# Substitutions in a minibinder against a cadherin-like beta sandwich protein

The target was a cadherin-like beta sandwich domain-containing protein, possibly a single domain of it.

Target sequence: MANLTGFRRDNDGLFATKDPSSNIQWGLDFTDYLASGDSISSASATISTVTGDSTPLDFPTNMATDVYITGGKLVSIRLEAGSVQNVYTIKVTIVTAQGDTDARSFRVIVQEKTL

Starting binder: DYLRLELLSKNFVWVLEYDKEDDSYILTIYDKDGKMMFSILMDKVSEERVLEVIEIIRKILKEKYGDN

Computed backbone of the complex, before any changes:
Amino acid sequence: MANLTGFRRDNDGLFATKDPSSNIQWGLDFTDYLASGDSISSASATISTVTGDSTPLDFPTNMATDVYITGGKLVSIRLEAGSVQNVYTIKVTIVTAQGDTDARSFRVIVQEKTL
Amino acid sequence: DYLRLELLSKNFVWVLEYDKEDDSYILTIYDKDGKMMFSILMDKVSEERVLEVIEIIRKILKEKYGDN
Repeated sequence: MANLTGFRRDNDGLFATKDPSSNIQWGLDFTDYLASGDSISSASATISTVTGDSTPLDFPTNMATDVYITGGKLVSIRLEAGSVQNVYTIKVTIVTAQGDTDARSFRVIVQEKTL
Repeated sequence: DYLRLELLSKNFVWVLEYDKEDDSYILTIYDKDGKMMFSILMDKVSEERVLEVIEIIRKILKEKYGDN
């Protein structure tokens, strides 16, 4: 039986399950947040750290390359690695063209993909 | 709980899910081998916006993976 991965919600909010070997993209659409006629002018993301973590969840290249905006409303984030059984918090911060700053967070739970 | 649509294309499987409790759409793209390529969360958006996002991703996939 294949494990389905992707964004899900539980009692603690938004999360995603990731295999440690995956190097894939995660998208957040900000259309509901943005005011009429507004758009995202910049986006960044931070990844929480875990003490003693030898294989932390990380950007494959760097934040500037692996966090990007498409169409002014969609932010995509590419992530790699992560230690099995660790939970990381990703905080995505946007600045809008009209000058507002806001953020969204989700957890990434790293697990071995199983059948 | 969820409305779920699966669409097969030449190189990809598109899965669109709607969570009524959170009023959220989740679009997930798998390659022909079943490997997830993208997962996109769309909170509290109209069906019109969902269609727009689908077109955005289709263009990205064509440019990065499906045109050669």

All structures and outcomes here were computed, not measured.

## Round 1: S39→N

Binder S39, on strand 4, hydrogen-bonded to the backbone of target F7, touched W26, and paired backbone to backbone with Q25 and G27. After S39→N, the binder was predicted to bind far more loosely. No reliable bound structure emerged. Asparagine can also form hydrogen bonds, but its larger amide may have crowded a spot that suited a hydroxyl.

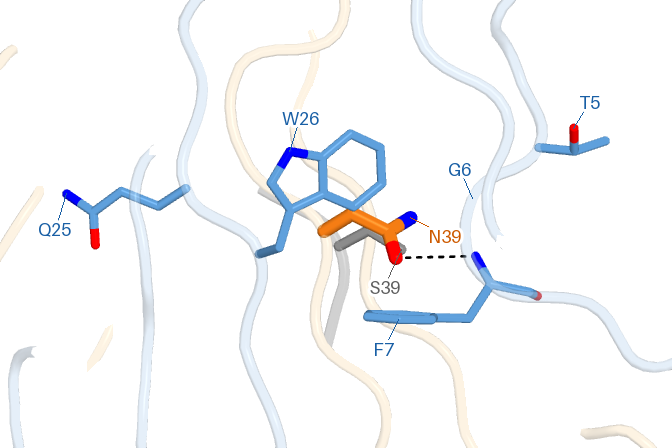
S39→N near target F7, Q25 and W26, with the old side chain gray, the new one orange and target residues blue. Only one of the repeated predictions is pictured each time, with dashes for its possible hydrogen bonds; the text follows the consensus of the predictions, so the two can differ.

## Round 2: I56→L

I56, on the binder's helix 1, rested against target T70. The I56→L mutant was classed as strongly affinity-reducing in the prediction, and its placement was uncertain. Leucine is an isomer of isoleucine that branches farther from the backbone, so shape probably mattered here, either against T70 or within the binder.

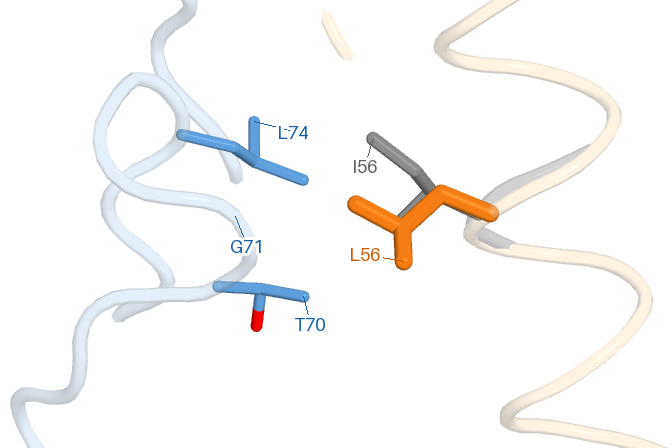
I56→L overlaid on the earlier pose, near target T70, G71 and L74.

## Round 3: M42→F

Binder M42, on strand 4, lay against target D29. Built from the current lead, the M42→F variant was modelled as much the weaker binder, with no dependable docking. A rigid ring may not have fitted where flexible methionine could bend.

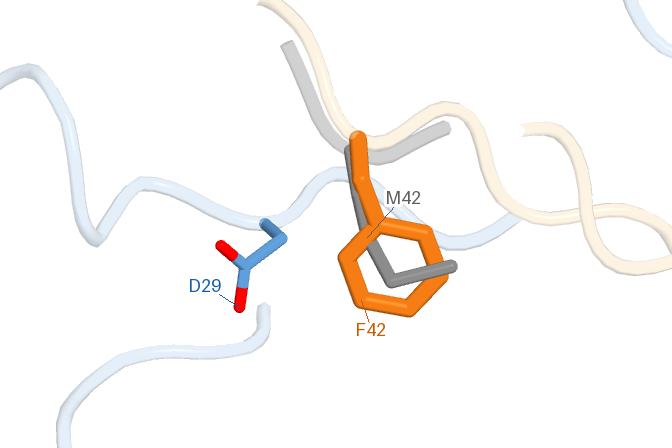
M42→F overlaid on the earlier pose, beside target D29.

## Round 4: Y2→R

Y2, on the binder's strand 1, had no consistent contact with the target. Predicted binding after Y2→R was on par with that of the current lead, and the substitution was not kept. The arginine touched target R8, bringing positive charges together. Any gain from contact may have been offset by repulsion.

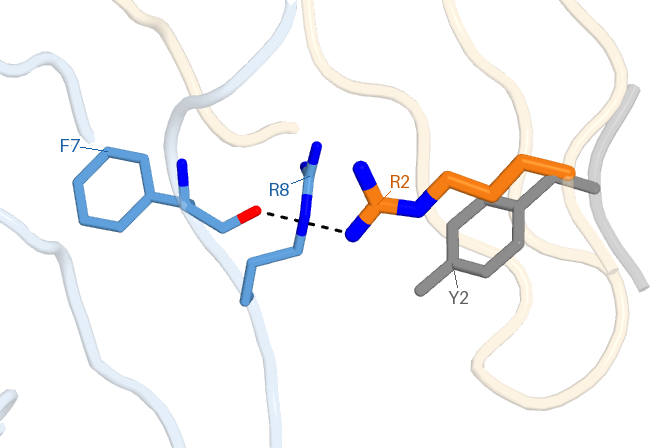
Y2→R near target F7 and R8.

## Round 5: R49→D

From helix 1, binder R49 formed a salt bridge with target D29, hydrogen-bonded to T31, and leaned on T31 and K73. Introduced into the current lead, R49→D sharply loosened computed binding, leaving no trustworthy complex. The short, negative aspartate presumably gave up the salt bridge and may also have repelled D29.

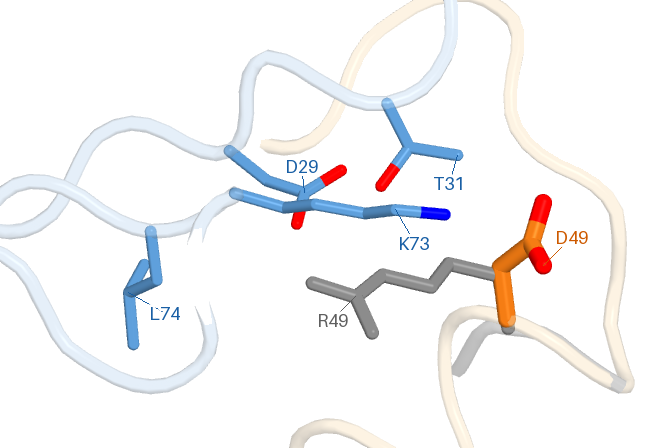
R49→D overlaid on the earlier pose, near target D29, T31 and K73.

## Round 6: I26→G

Binder I26, on strand 3, sat against the ring of target F7. The binder with I26→G was expected to bind far less avidly than the current lead, and could not be placed with confidence. Glycine has no side chain to cover the ring, and its flexibility may also have destabilized the strand.

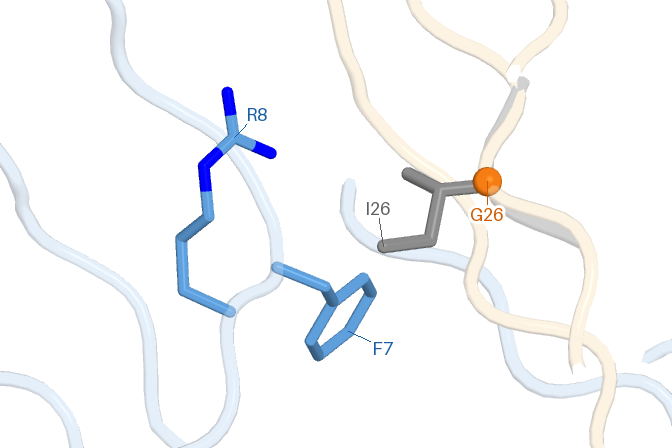
I26→G overlaid on the earlier pose, near target F7 and R8.

## Round 7: S39→F

This round returned to binder S39, with its hydrogen bond to the target F7 backbone and its contact with W26. After S39→F, modelled binding was far looser, and no clear binding mode was found. Phenylalanine has no hydroxyl to offer, and its ring was probably too bulky for the space.

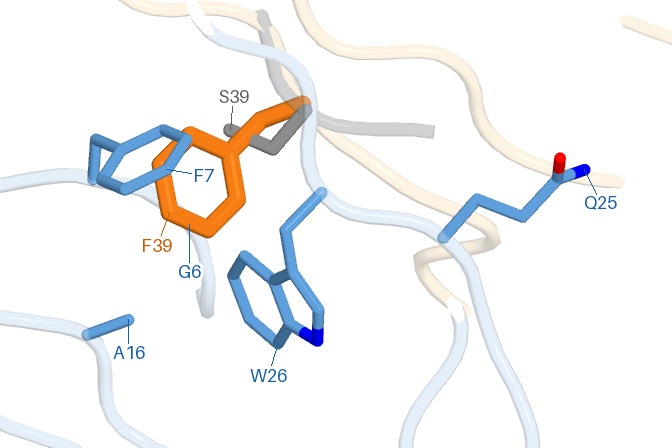
S39→F overlaid on the earlier pose, near target G6, F7 and W26.

## Round 8: F38→W

Binder F38, on strand 4, lay against target Q25. The prediction classed F38→W as strongly affinity-enhancing, and this variant became the current lead. Tryptophan kept the Q25 contact and added a hydrogen bond to target S76. Its broader ring and its NH group, which phenylalanine lacks, may both have helped.

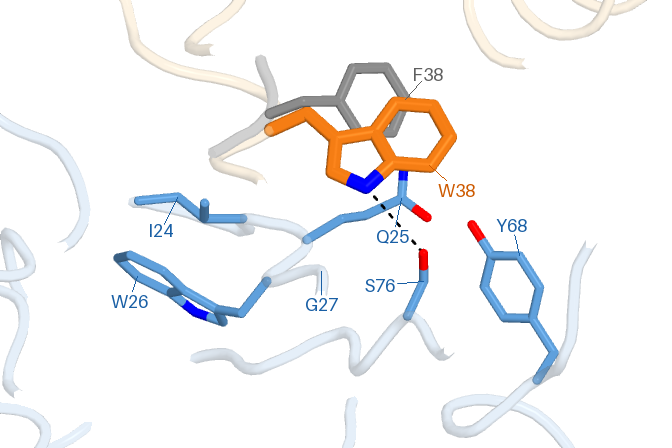
F38→W near target Q25, Y68 and S76.

## Round 9: S39→N

With W38 now beside it, binder S39 still bonded to the target F7 backbone, touched W26, and paired with Q25 and G27. Built from this lead, the S39→N variant was the weaker binder in the model.

The asparagine retained those interactions and also pressed against target F7, while binder M36 lost contact with target W26. The extra bulk may have disturbed neighboring packing. The predicted penalty was milder than in round 1, perhaps because W38 helped hold the complex together.

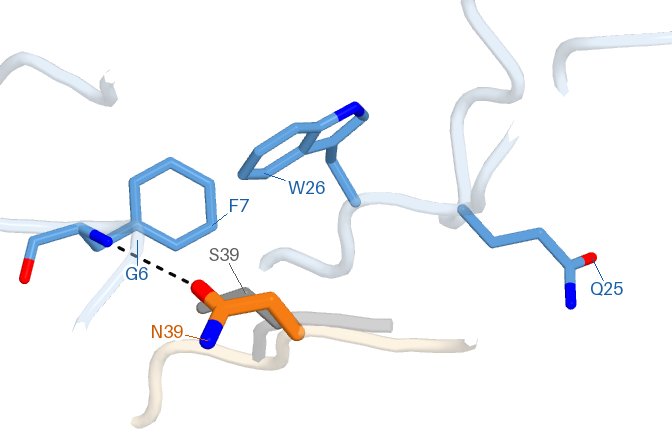
S39→N near target G6, F7, Q25 and W26.

## Round 10: M36→K

M36, in a binder loop, nestled against target T5, G6, I24 and W26. Computed binding after M36→K was worse than that of the current lead. Lysine hydrogen-bonded to the T5 backbone but lost methionine's packing, and binder S39 lost its bond to target F7. A charged tip was probably a poor trade for nonpolar contact with I24 and W26.

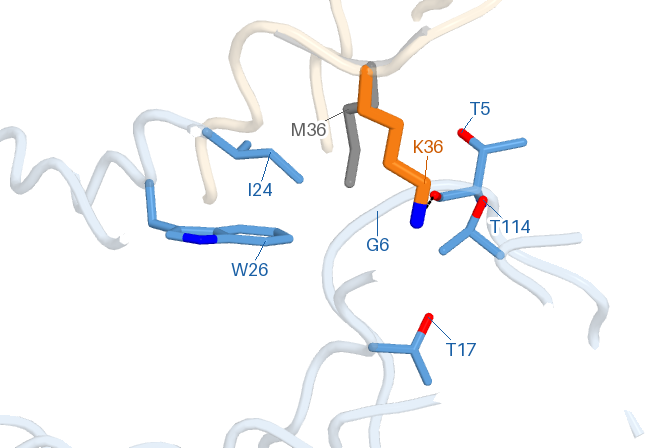
M36→K near target T5, G6, I24 and W26.

## Round 11: L7→F

Binder L7, on strand 1, made no lasting contact with the target. Engineered into the current lead, L7→F tightened predicted binding and was carried forward alongside W38. The phenylalanine made no lasting contact either, so the interface did not explain the gain. An effect on the binder's own fold was one possibility.

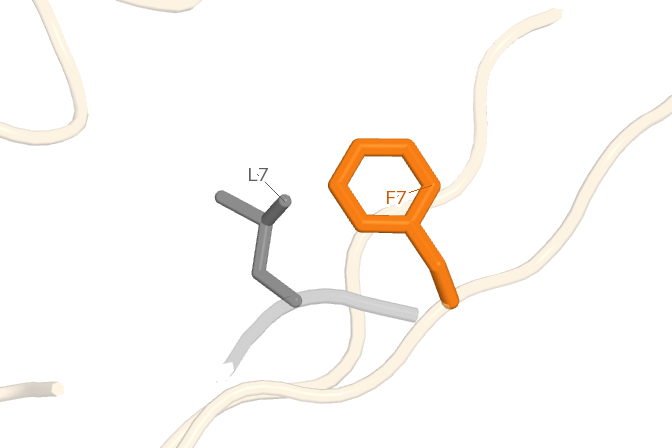
L7→F with the old binder overlaid on the new pose and no target residue near enough to draw.

## Round 12: R49→L

Binder R49 still held its salt bridge to target D29 and its contacts with T31 and K73. The binder with R49→L was expected to bind much less avidly than the current lead, and its position on the target was unresolved. Leucine adds no negative charge, so repulsion could not explain both this result and round 5. Losing arginine's reach and polar bonds was the likelier shared cause.

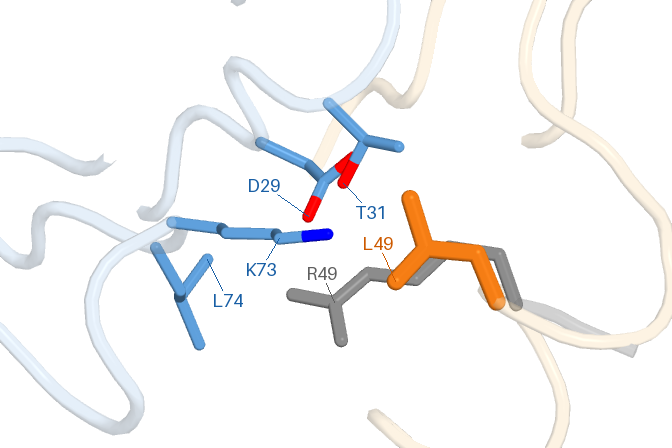
R49→L overlaid on the earlier pose, near target D29, T31 and K73.

## Round 13: V45→A

V45, in a binder loop, touched target T31. After V45→A, the binder was predicted to bind more loosely. Alanine made no consistent target contact, and binder S24 lost a hydrogen bond to target R9. Trimming the side chain may have both uncovered T31 and let the binder shift.

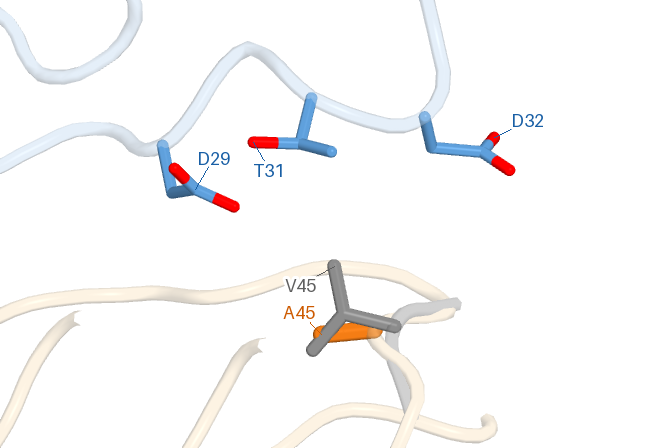
V45→A near target D29, T31 and D32.

## Round 14: I40→R

Binder I40, on strand 4, lay over target G27. The I40→R mutant was computed to be strongly affinity-reducing, and gave no credible bound arrangement. Because glycine has no side chain, isoleucine could sit close to the target's backbone. A long, charged arginine was probably hard to bury there.

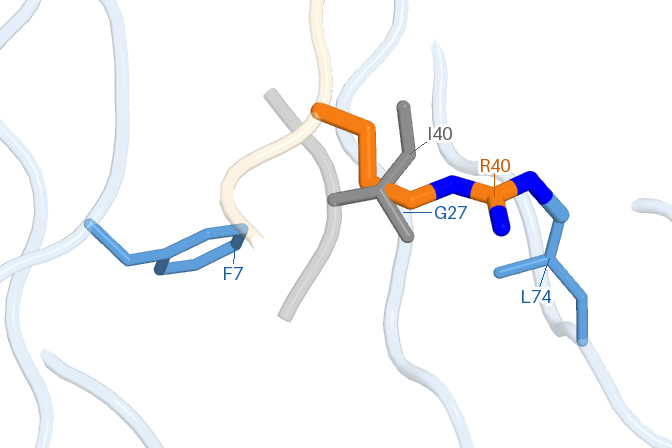
I40→R near target F7, G27 and L74.

## Round 15: S39→L

Binder S39 continued to hydrogen-bond to the target F7 backbone and touch W26. The S39→L variant was modelled as a far weaker binder than the current lead.

Leucine kept the backbone pairing with target Q25 and G27 and touched G6, F7 and W26, but the bond to F7 was gone. Binder K35 also parted from target S22, and binder M36 from target W26. Every replacement tried here was larger than serine, suggesting limited room. Asparagine could at least keep the hydrogen bond, which may explain its milder penalty in round 9.

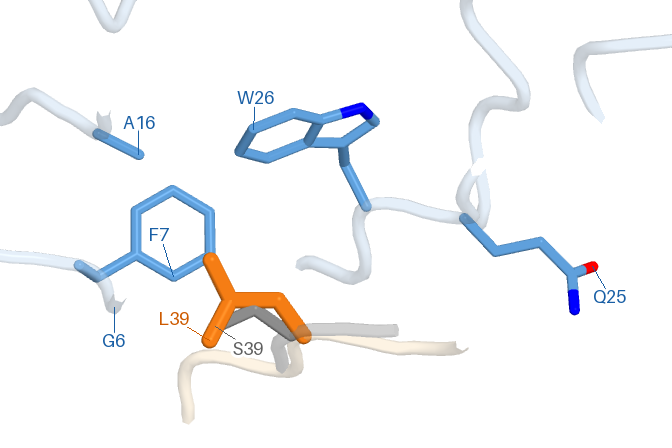
S39→L near target G6, F7, Q25 and W26.

## Round 16: W38→S

In the current lead, binder W38 rested on target Q25, though its bond to S76 was no longer evident. Predicted binding after W38→S was worse than that of the current lead. Serine still touched Q25 and hydrogen-bonded to its backbone, while binder K35 lost contact with target S22. Since tryptophan outdid both phenylalanine and serine, a broad ring probably counted for more than a hydrogen bond alone.

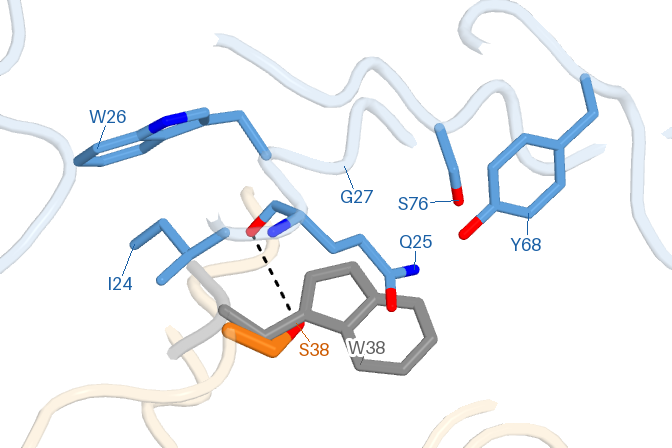
W38→S near target Q25, Y68 and S76.

## The final design

The best design was the round 11 variant, carrying F38→W and L7→F. It was predicted to bind far better than the starting binder, with a confidently modelled interface.

Final binder: DYLRLEFLSKNFVWVLEYDKEDDSYILTIYDKDGKMMWSILMDKVSEERVLEVIEIIRKILKEKYGDN

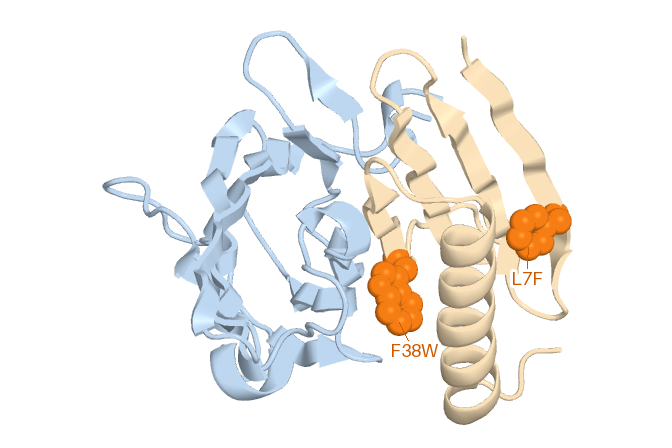
The final complex, with the target pale blue, the binder pale orange and the substituted side chains as orange spheres.

## What this target wants from a binder

The predictions favored a binder strand paired backbone to backbone with target Q25, G27 and D29, here through M37, S39 and L41. Along that strand, they favored tryptophan at 38, a small hydroxyl at 39 for the target F7 backbone, a nonpolar side chain at 40 over G27, and flexible methionine at 42.

Around the strand, the models preferred nonpolar cover from binder M36 on target I24 and W26, I26 on target F7, V45 on T31, and I56 on T70. Binder R49 supplied a long, positive partner for target D29. Phenylalanine at binder position 7 helped for reasons the contacts did not reveal. Binder L41's packing against target F7, L14 and L28, and the salt bridges from binder E17 and D43 to target R8 and R9, went untested.

The predictions argued against enlarging binder position 39, placing positive charge at 36 or 40, shrinking 26, 38 or 45, and removing R49. Even the seemingly mild exchanges at 42 and 56 were costly in the models, so shape appeared to matter along with chemical class.